Side-chain replacements in a nanobody designed against TnpV

The target was the TnpV protein from Eubacteriales, or possibly one domain of it: MIDDKYYRYAAEQMERASREKKKYNGYKDKPERICFYTGRPYAERHEVFPGRPNRQISIEYGFQVDICPEKHRELQDNITPWAKAENQKWRSTYERAYIDRLMDEGEREEDALQSWMRLIGRNYIEELIPR

The starting nanobody, numbered sequentially like the target and not by an antibody scheme, was: DVQLVESGGGVVQPGGSLRLSCVASGYTVSDSSNGWYRQAPGKEREKVAHISYVGSTKYADSAKGRFTISRDESKNTVYLQMNSLRPEDTAAYYCRARVPLIRKTYWGQGTLVTVSS

Predicted complex (target, then binder):
Amino acid sequence: MIDDKYYRYAAEQMERASREKKKYNGYKDKPERICFYTGRPYAERHEVFPGRPNRQISIEYGFQVDICPEKHRELQDNITPWAKAENQKWRSTYERAYIDRLMDEGEREEDALQSWMRLIGRNYIEELIPR
Amino acid sequence: DVQLVESGGGVVQPGGSLRLSCVASGYTVSDSSNGWYRQAPGKEREKVAHISYVGSTKYADSAKGRFTISRDESKNTVYLQMNSLRPEDTAAYYCRARVPLIRKTYWGQGTLVTVSS
């Protein structure tokens, strides 16, 4: 089941990134960056897909979430049950949003999934089967 | 369970205006991405306008500056306002919705627009 709050947030970030065309995050801890979980300002911008090249891809496509520093550390460490589940949730949410964008442009779901696999290299949605 | 019903088509003179409506049932229009497509006799169906899940709009080059897609959540309706109509806009117009939370795509049955003197 897609979580509407996460999906809507993800769609908004992807739209923002498309308009801004940034290669880098710029300043950290900006007052306008609001933590997704707490609603407080000065959030850090987290890339949902880490490592090379996926961190840069996350910046380019907006696969990001603004998170207060302590929760950001927890997601990065990926040790707690919450962090493991939350990382999977964000990654599958962004995969779904990316696929849906391509399907809105006319691609079949199978082709959109292959585009995702070429972009990120991993499938996070169990019911989808890459070829 | 989900239905899309188009209306608002008709015959209009060149330069005229029409507003097409697509009334949705079974989901809330703000939870979908929506498009208007058209198909003229002997031609392939083409996308005319699109409004994304988050409200961003895009238009075919042939429609830019003349057509406006919008959503009205209070009436659960998607609109296509068509201004400065030309004979080449004559076609059957179809609305399309993609509802991500259901992971389904839906089409209306179409409404005919004829632009002629």

All structures and effects reported here came from computational prediction, not from measurement.

1. Within the binder, Y53W/K58Y/R98Y greatly decreased the predicted affinity. In the starting design, which served as the template, Y53 of CDR2 hydrogen-bonded to target D4 and lay against Y7 and R8, while K58 only grazed E105. R98 of CDR3 formed salt bridges with target D100 and D104. The variant could not be placed reliably on the target, and the loss could not be assigned to any one replacement.

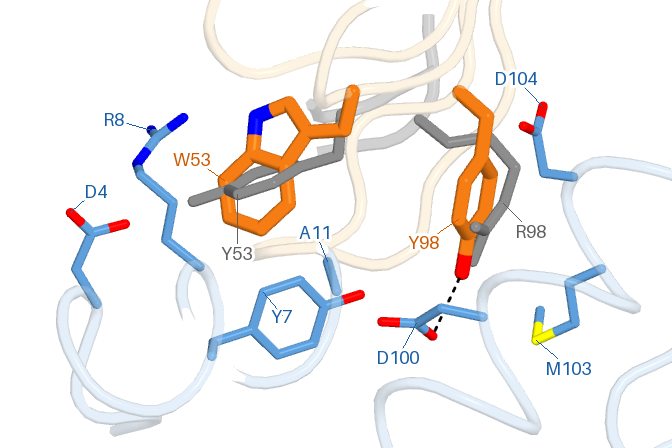
R98Y and Y53W near target D4, Y7, R8, D100 and D104, with old side chains in gray, new ones in orange and target residues in blue. In every panel, a dashed line is a polar contact in that particular model; only those that persist from model to model count as bonds in the text.

2. Predicted binding after S30W/Y53S was much weaker. S30 of CDR1 had made only marginal contact with target R8. Serine at 53 would give up most of the surface that tyrosine presented to target Y7 and R8, and tryptophan at 30 would add bulk nearby. Either might have mattered, but no dependable complex emerged to distinguish them.

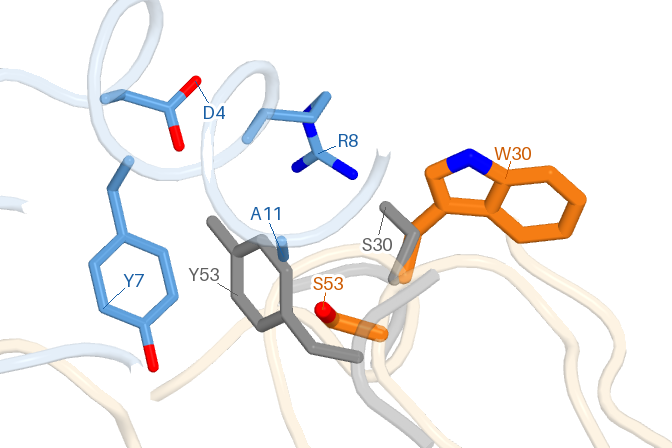
Y53S and S30W beside target D4, Y7, R8 and A11, with the variant superimposed on the template's pose.

3. For R98K, the computed affinity went down. Arginine had paired with both target D100 and D104 and rested against M103, whereas lysine kept only the salt bridge to D104. Binder R103 picked up D100, but binder R96 lost its hydrogen bond to the backbone of target M103. Positive charge alone was apparently insufficient here, perhaps because lysine lacks arginine's broad, flat end.

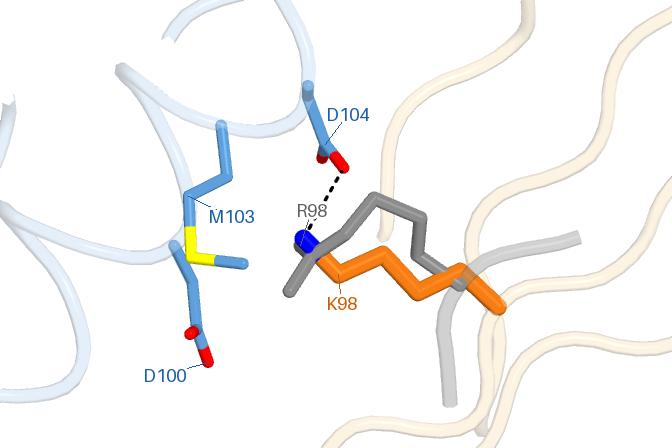
R98K with target D100, M103 and D104.

4. The S30D replacement left the predicted affinity essentially unaltered. Serine had brushed target R8, and the aspartate hydrogen-bonded to it through the binder's backbone. Although the charges were complementary, the new side chain formed no salt bridge, which may explain the lack of benefit. The template was retained.

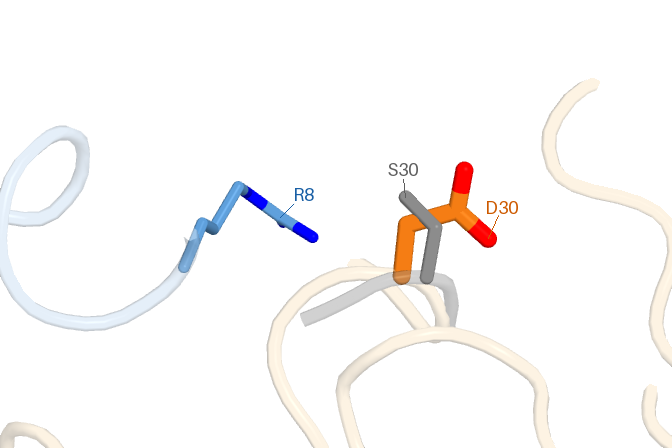
S30D with target R8.

5. Modelled binding after Y53W/S56E/R103Y was far weaker, with no credible arrangement of the two chains. Besides altering Y53, the variant replaced S56 of CDR2, which had hydrogen-bonded to target E15, and R103 of CDR3, which had paired with target E109. Glutamate at 56 would be expected to repel E15, although that effect was not isolated.

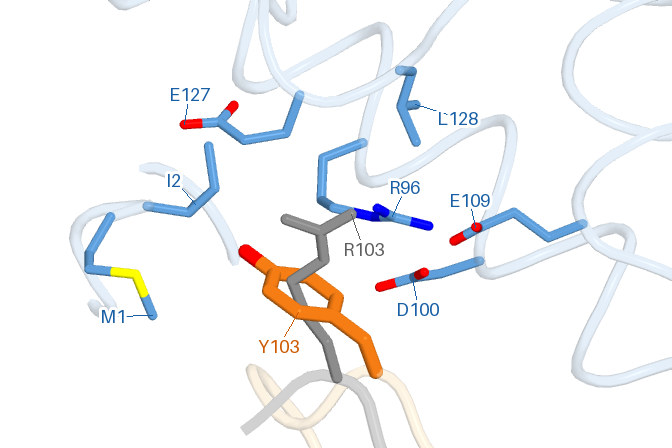
R103Y among target residues including R96, D100 and E109.

6. With R98F, the predicted affinity went up, and this variant became the template. Phenylalanine surrendered the arginine's salt bridges but lay across target D100, M103 and D104, and it removed a positive charge from the vicinity of target R96. Binder R96 now formed a salt bridge with D104, H50 hydrogen-bonded to the same aspartate, and S52 bonded to target E15. Binder K47 lost its bond to the D104 backbone, and L101 left target I2. Taken with R98K, this suggested that position 98 needed a broad packing surface more than a charge, since neighbours could satisfy D104. Tyrosine's poor showing in variant 1 may have reflected its hydroxyl or the accompanying replacements.

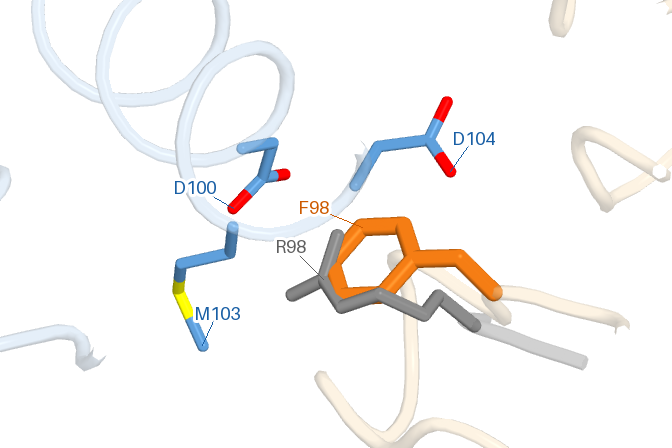
R98F with target D100, M103 and D104.

7. The Y53R/L101Q pair sharply decreased the computed affinity and left the binding mode unresolved. L101 of CDR3 had no persistent target contact in the template, so suspicion fell mainly on position 53. An arginine there would bring positive charge close to target R8, possibly outweighing any attraction to D4.

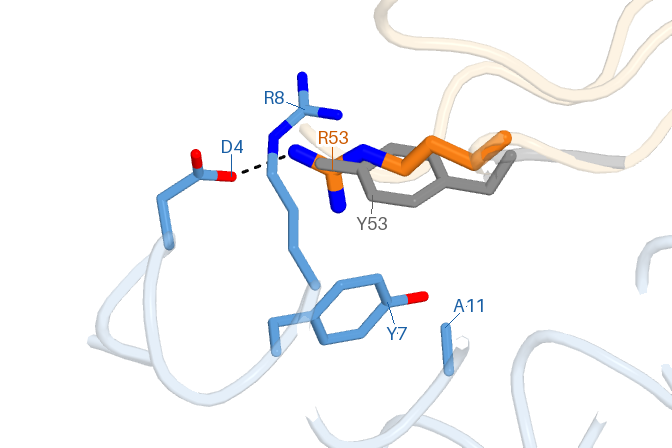
Y53R with target D4, Y7, R8 and A11.

8. Binding after Y53D/K58R was predicted to be much weaker, again without a trustworthy pose. K58 had not been engaging the target, and its replacement was conservative. Aspartate at 53 would offer little nonpolar surface to target Y7 and would sit near the like-charged D4. Together with the preceding variant, this hinted that the site suited neither sign of charge.

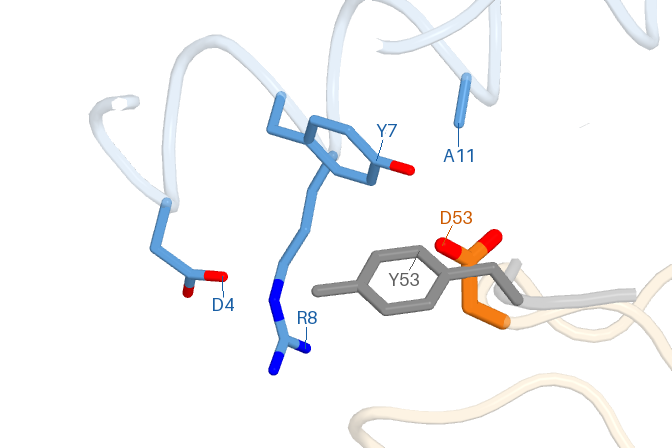
Y53D with target D4, Y7, R8 and A11.

9. For V54L/P100Y/L101T, the modelled affinity rose, and all three replacements were carried forward. In CDR2, leucine kept valine's contacts with target A11, E12 and E15 and extended along the helix to R8. In CDR3, proline had rested against target Y7, whereas tyrosine only skimmed Y7 and D100, and position 101 remained out of steady contact. Binder R103 gained a salt bridge to target D100, and Y53 reached A11. However, Y53 lost its bond to target D4, and binder S30 and D31 lost theirs to R8. Better nonpolar coverage of the helix was a plausible explanation, but no single replacement could be credited.

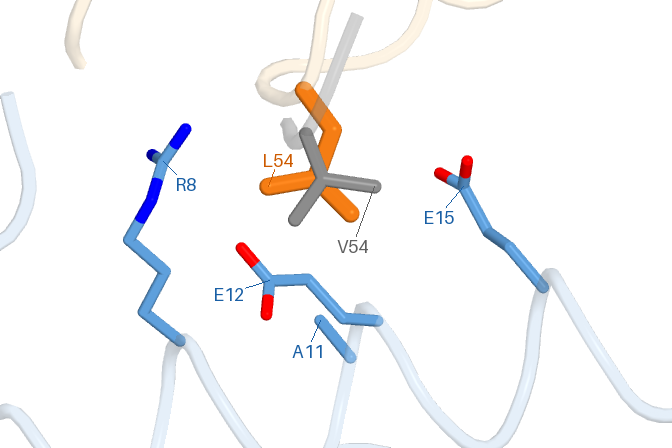
V54L with target R8, A11, E12 and E15.

10. Within the binder, F98N/Y100M strongly decreased the expected affinity, and no well-defined complex was obtained. Both CDR3 replacements removed an aromatic ring. Y100 had touched the target only lightly, so the likelier cause was that the small, polar asparagine could not cover target D100, M103 and D104 as F98 had.

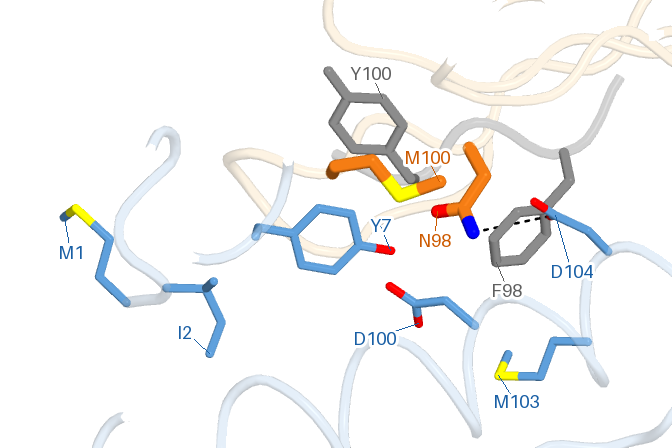
Y100M and F98N near target Y7, D100, M103 and D104.

11. Predicted binding after L54Y/Y100W was far weaker. Leucine had fitted against target R8, A11, E12 and E15, and Y100 had lain at the edge of target Y7. Both replacements added bulk and may have crowded this helix, but the pose was too uncertain to confirm a clash.

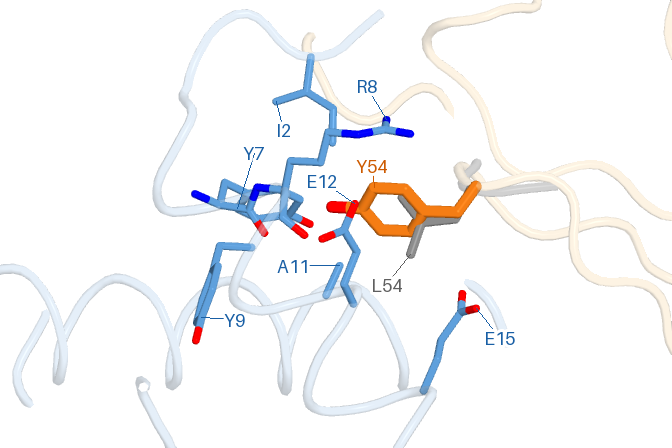
L54Y near target R8, A11, E12 and E15, with the variant superimposed on the template's pose.

12. For D31Q/S33N/L54Q, the computed affinity fell steeply. In CDR1, position 31 lacked a steady contact both before and after, while asparagine at 33 preserved serine's hydrogen bond to target D104 and added some packing. Glutamine at 54 hydrogen-bonded to target E12 and the backbone of R8, but gave up leucine's contacts with A11 and E15. The new polar bonds may have been poor compensation for lost hydrophobic contact, although the CDR1 replacements could also have contributed.

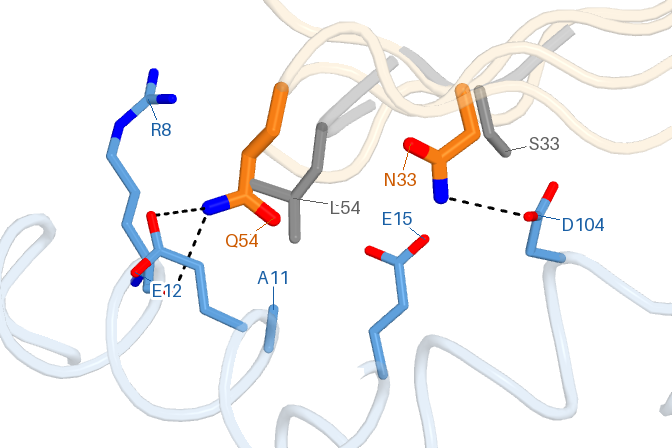
L54Q and S33N with target R8, A11, E12, E15 and D104.

13. The Y53L/R103S pair increased the predicted affinity and gave the next template. Tyrosine had by now been lying against target Y7 and A11 without bonding to D4, and leucine settled against Y7 and R8. Binder R103 had paired with target D100 at the cost of approaching the like-charged target R96, whereas serine hydrogen-bonded to both. Binder S30 and D31 regained their interactions with target R8, although D31 also came near the like-charged D4, and L54 withdrew from R8. Relief of repulsion at 103 and a compact hydrophobic fit at 53 were both reasonable explanations, and they were not tested separately.

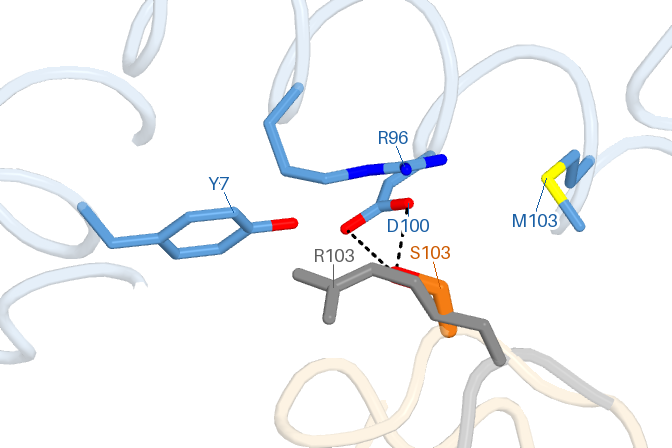
R103S with target Y7, R96, D100 and M103.

14. Modelled binding after R96L in the binder's CDR3 was much weaker. The arginine had hydrogen-bonded to the backbone of target M103 and D104 and formed a salt bridge with D104. Leucine, which can do neither, made no lasting contact. Binder H50 gained some packing against D104, but binder S103 lost its bond to target R96. This single replacement indicated that the arginine was a principal anchor.

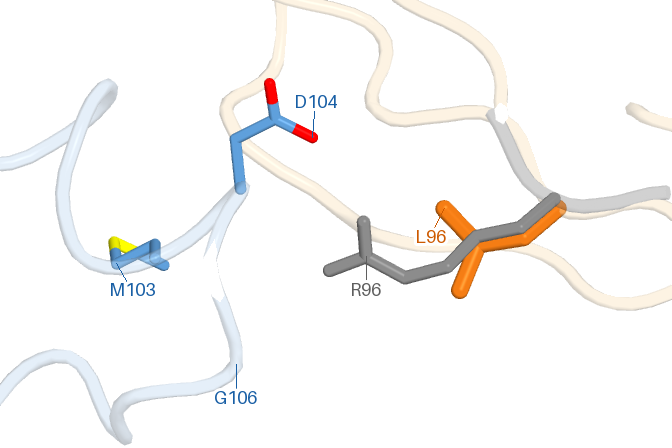
Binder R96L with target M103, D104 and G106.

15. With Y100D, the predicted affinity dropped substantially, and the binder could no longer be positioned with confidence. In the current template, Y100 hydrogen-bonded to target D4 and lay against Y7. Aspartate removed the ring and introduced negative charge near target D4 and D100. Since proline had been tolerated here earlier, repulsion and loss of nonpolar contact probably mattered more than the hydrogen bond alone.

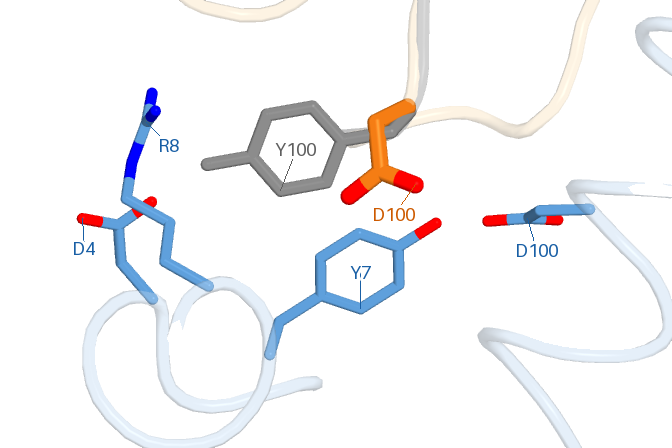
Binder Y100D near target D4, Y7, R8 and D100, with the variant superimposed on the template's pose.

16. The L53I/Y100W/S103N combination greatly decreased the computed affinity. The binder shifted to a different pose, in which none of the three new residues held a steady contact. Lost were the packing of L53 against target Y7 and R8, the contacts of Y100 with D4 and Y7, and the bonds from S103 to target R96 and D100. Modest differences in branching or size may have mattered, but the contacts did not reveal which replacement caused the move.

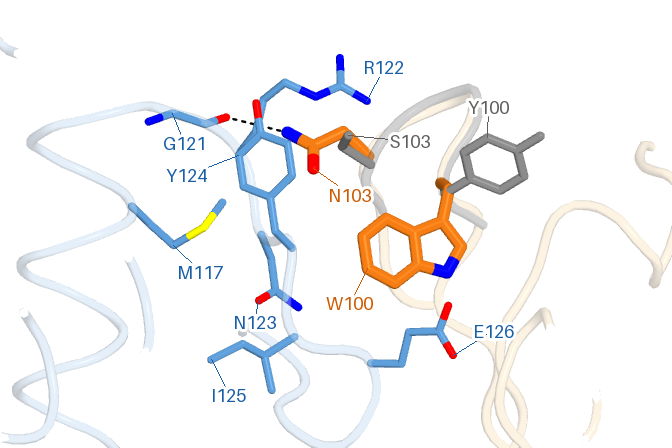
Y100W and S103N near the target segment G121 to E126, with the template superimposed on the variant's pose.

17. Binding after S30F/S52K/F98N was predicted to be far weaker, and no reliable complex was found. S30 had bonded to target R8 through its backbone, and S52 of CDR2 had bonded to target E15. Lysine could in principle pair with E15, but both serine sites received much larger side chains. As in variant 10, asparagine also removed the ring that had covered target M103, a loss that may have been sufficient by itself.

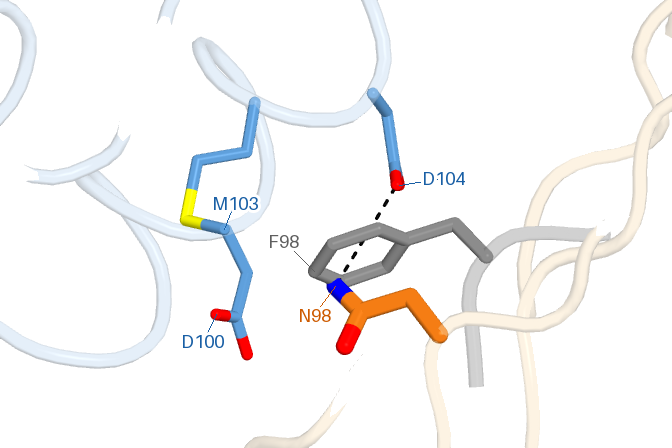
F98N with target D100, M103 and D104.

18. For F98D/Y100L, the expected affinity went far down, leaving the pose undetermined. Aspartate at 98 would replace a hydrophobic contact with a negative charge beside target D100 and D104. Leucine at 100 could not maintain the hydrogen bond to target D4. Both changes appeared unfavorable, but their contributions could not be separated.

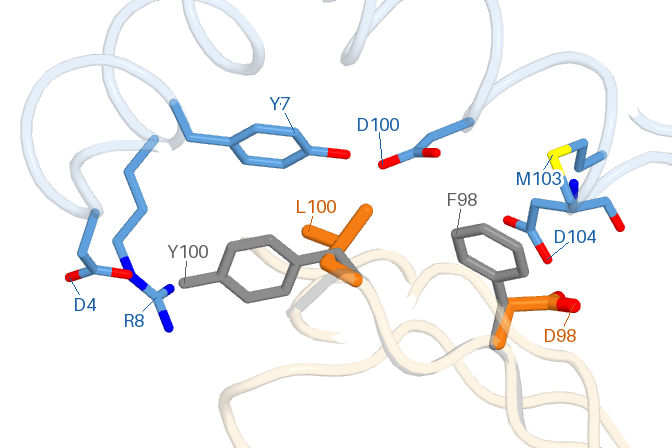
Y100L and F98D near target D4, Y7, D100, M103 and D104, with the variant superimposed on the template's pose.

The best design overall was variant 13, which carried Y53L/V54L/R98F/P100Y/L101T/R103S. It had a confidently modelled interface and was predicted to bind far more strongly than the starting nanobody.

Its sequence was: DVQLVESGGGVVQPGGSLRLSCVASGYTVSDSSNGWYRQAPGKEREKVAHISLLGSTKYADSAKGRFTISRDESKNTVYLQMNSLRPEDTAAYYCRAFVYTISKTYWGQGTLVTVSS

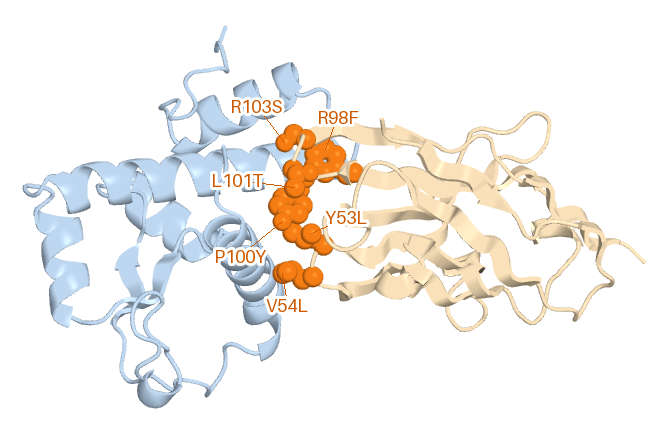
The final complex, with the target in pale blue, the binder in pale orange and the side chains that differ from the start as orange spheres.

The predictions favored a binder that engaged two helical patches of TnpV. Against target R96, D100, M103 and D104, the best-supported choices were arginine at binder position 96, for the D104 charge and nearby backbone, and phenylalanine at 98, for packing. Binder S33 and H50 supplied further hydrogen bonds to D104, and a small, neutral serine at 103 bridged target R96 and D100. Along the target helix from D4 to E15, the models favored leucines at binder positions 53 and 54 and tyrosine at 100, although each was introduced in combination. Binder S52 and S56 bonded to target E15, while S30 and D31 held R8.

The clearest changes to avoid, each tested alone, were leucine at binder position 96, lysine at 98 and aspartate at 100. Variants with several replacements also argued, less conclusively, against small polar or acidic residues at 98, against charge or serine at 53, against glutamine or tyrosine at 54, and against tryptophan at 53 or 100.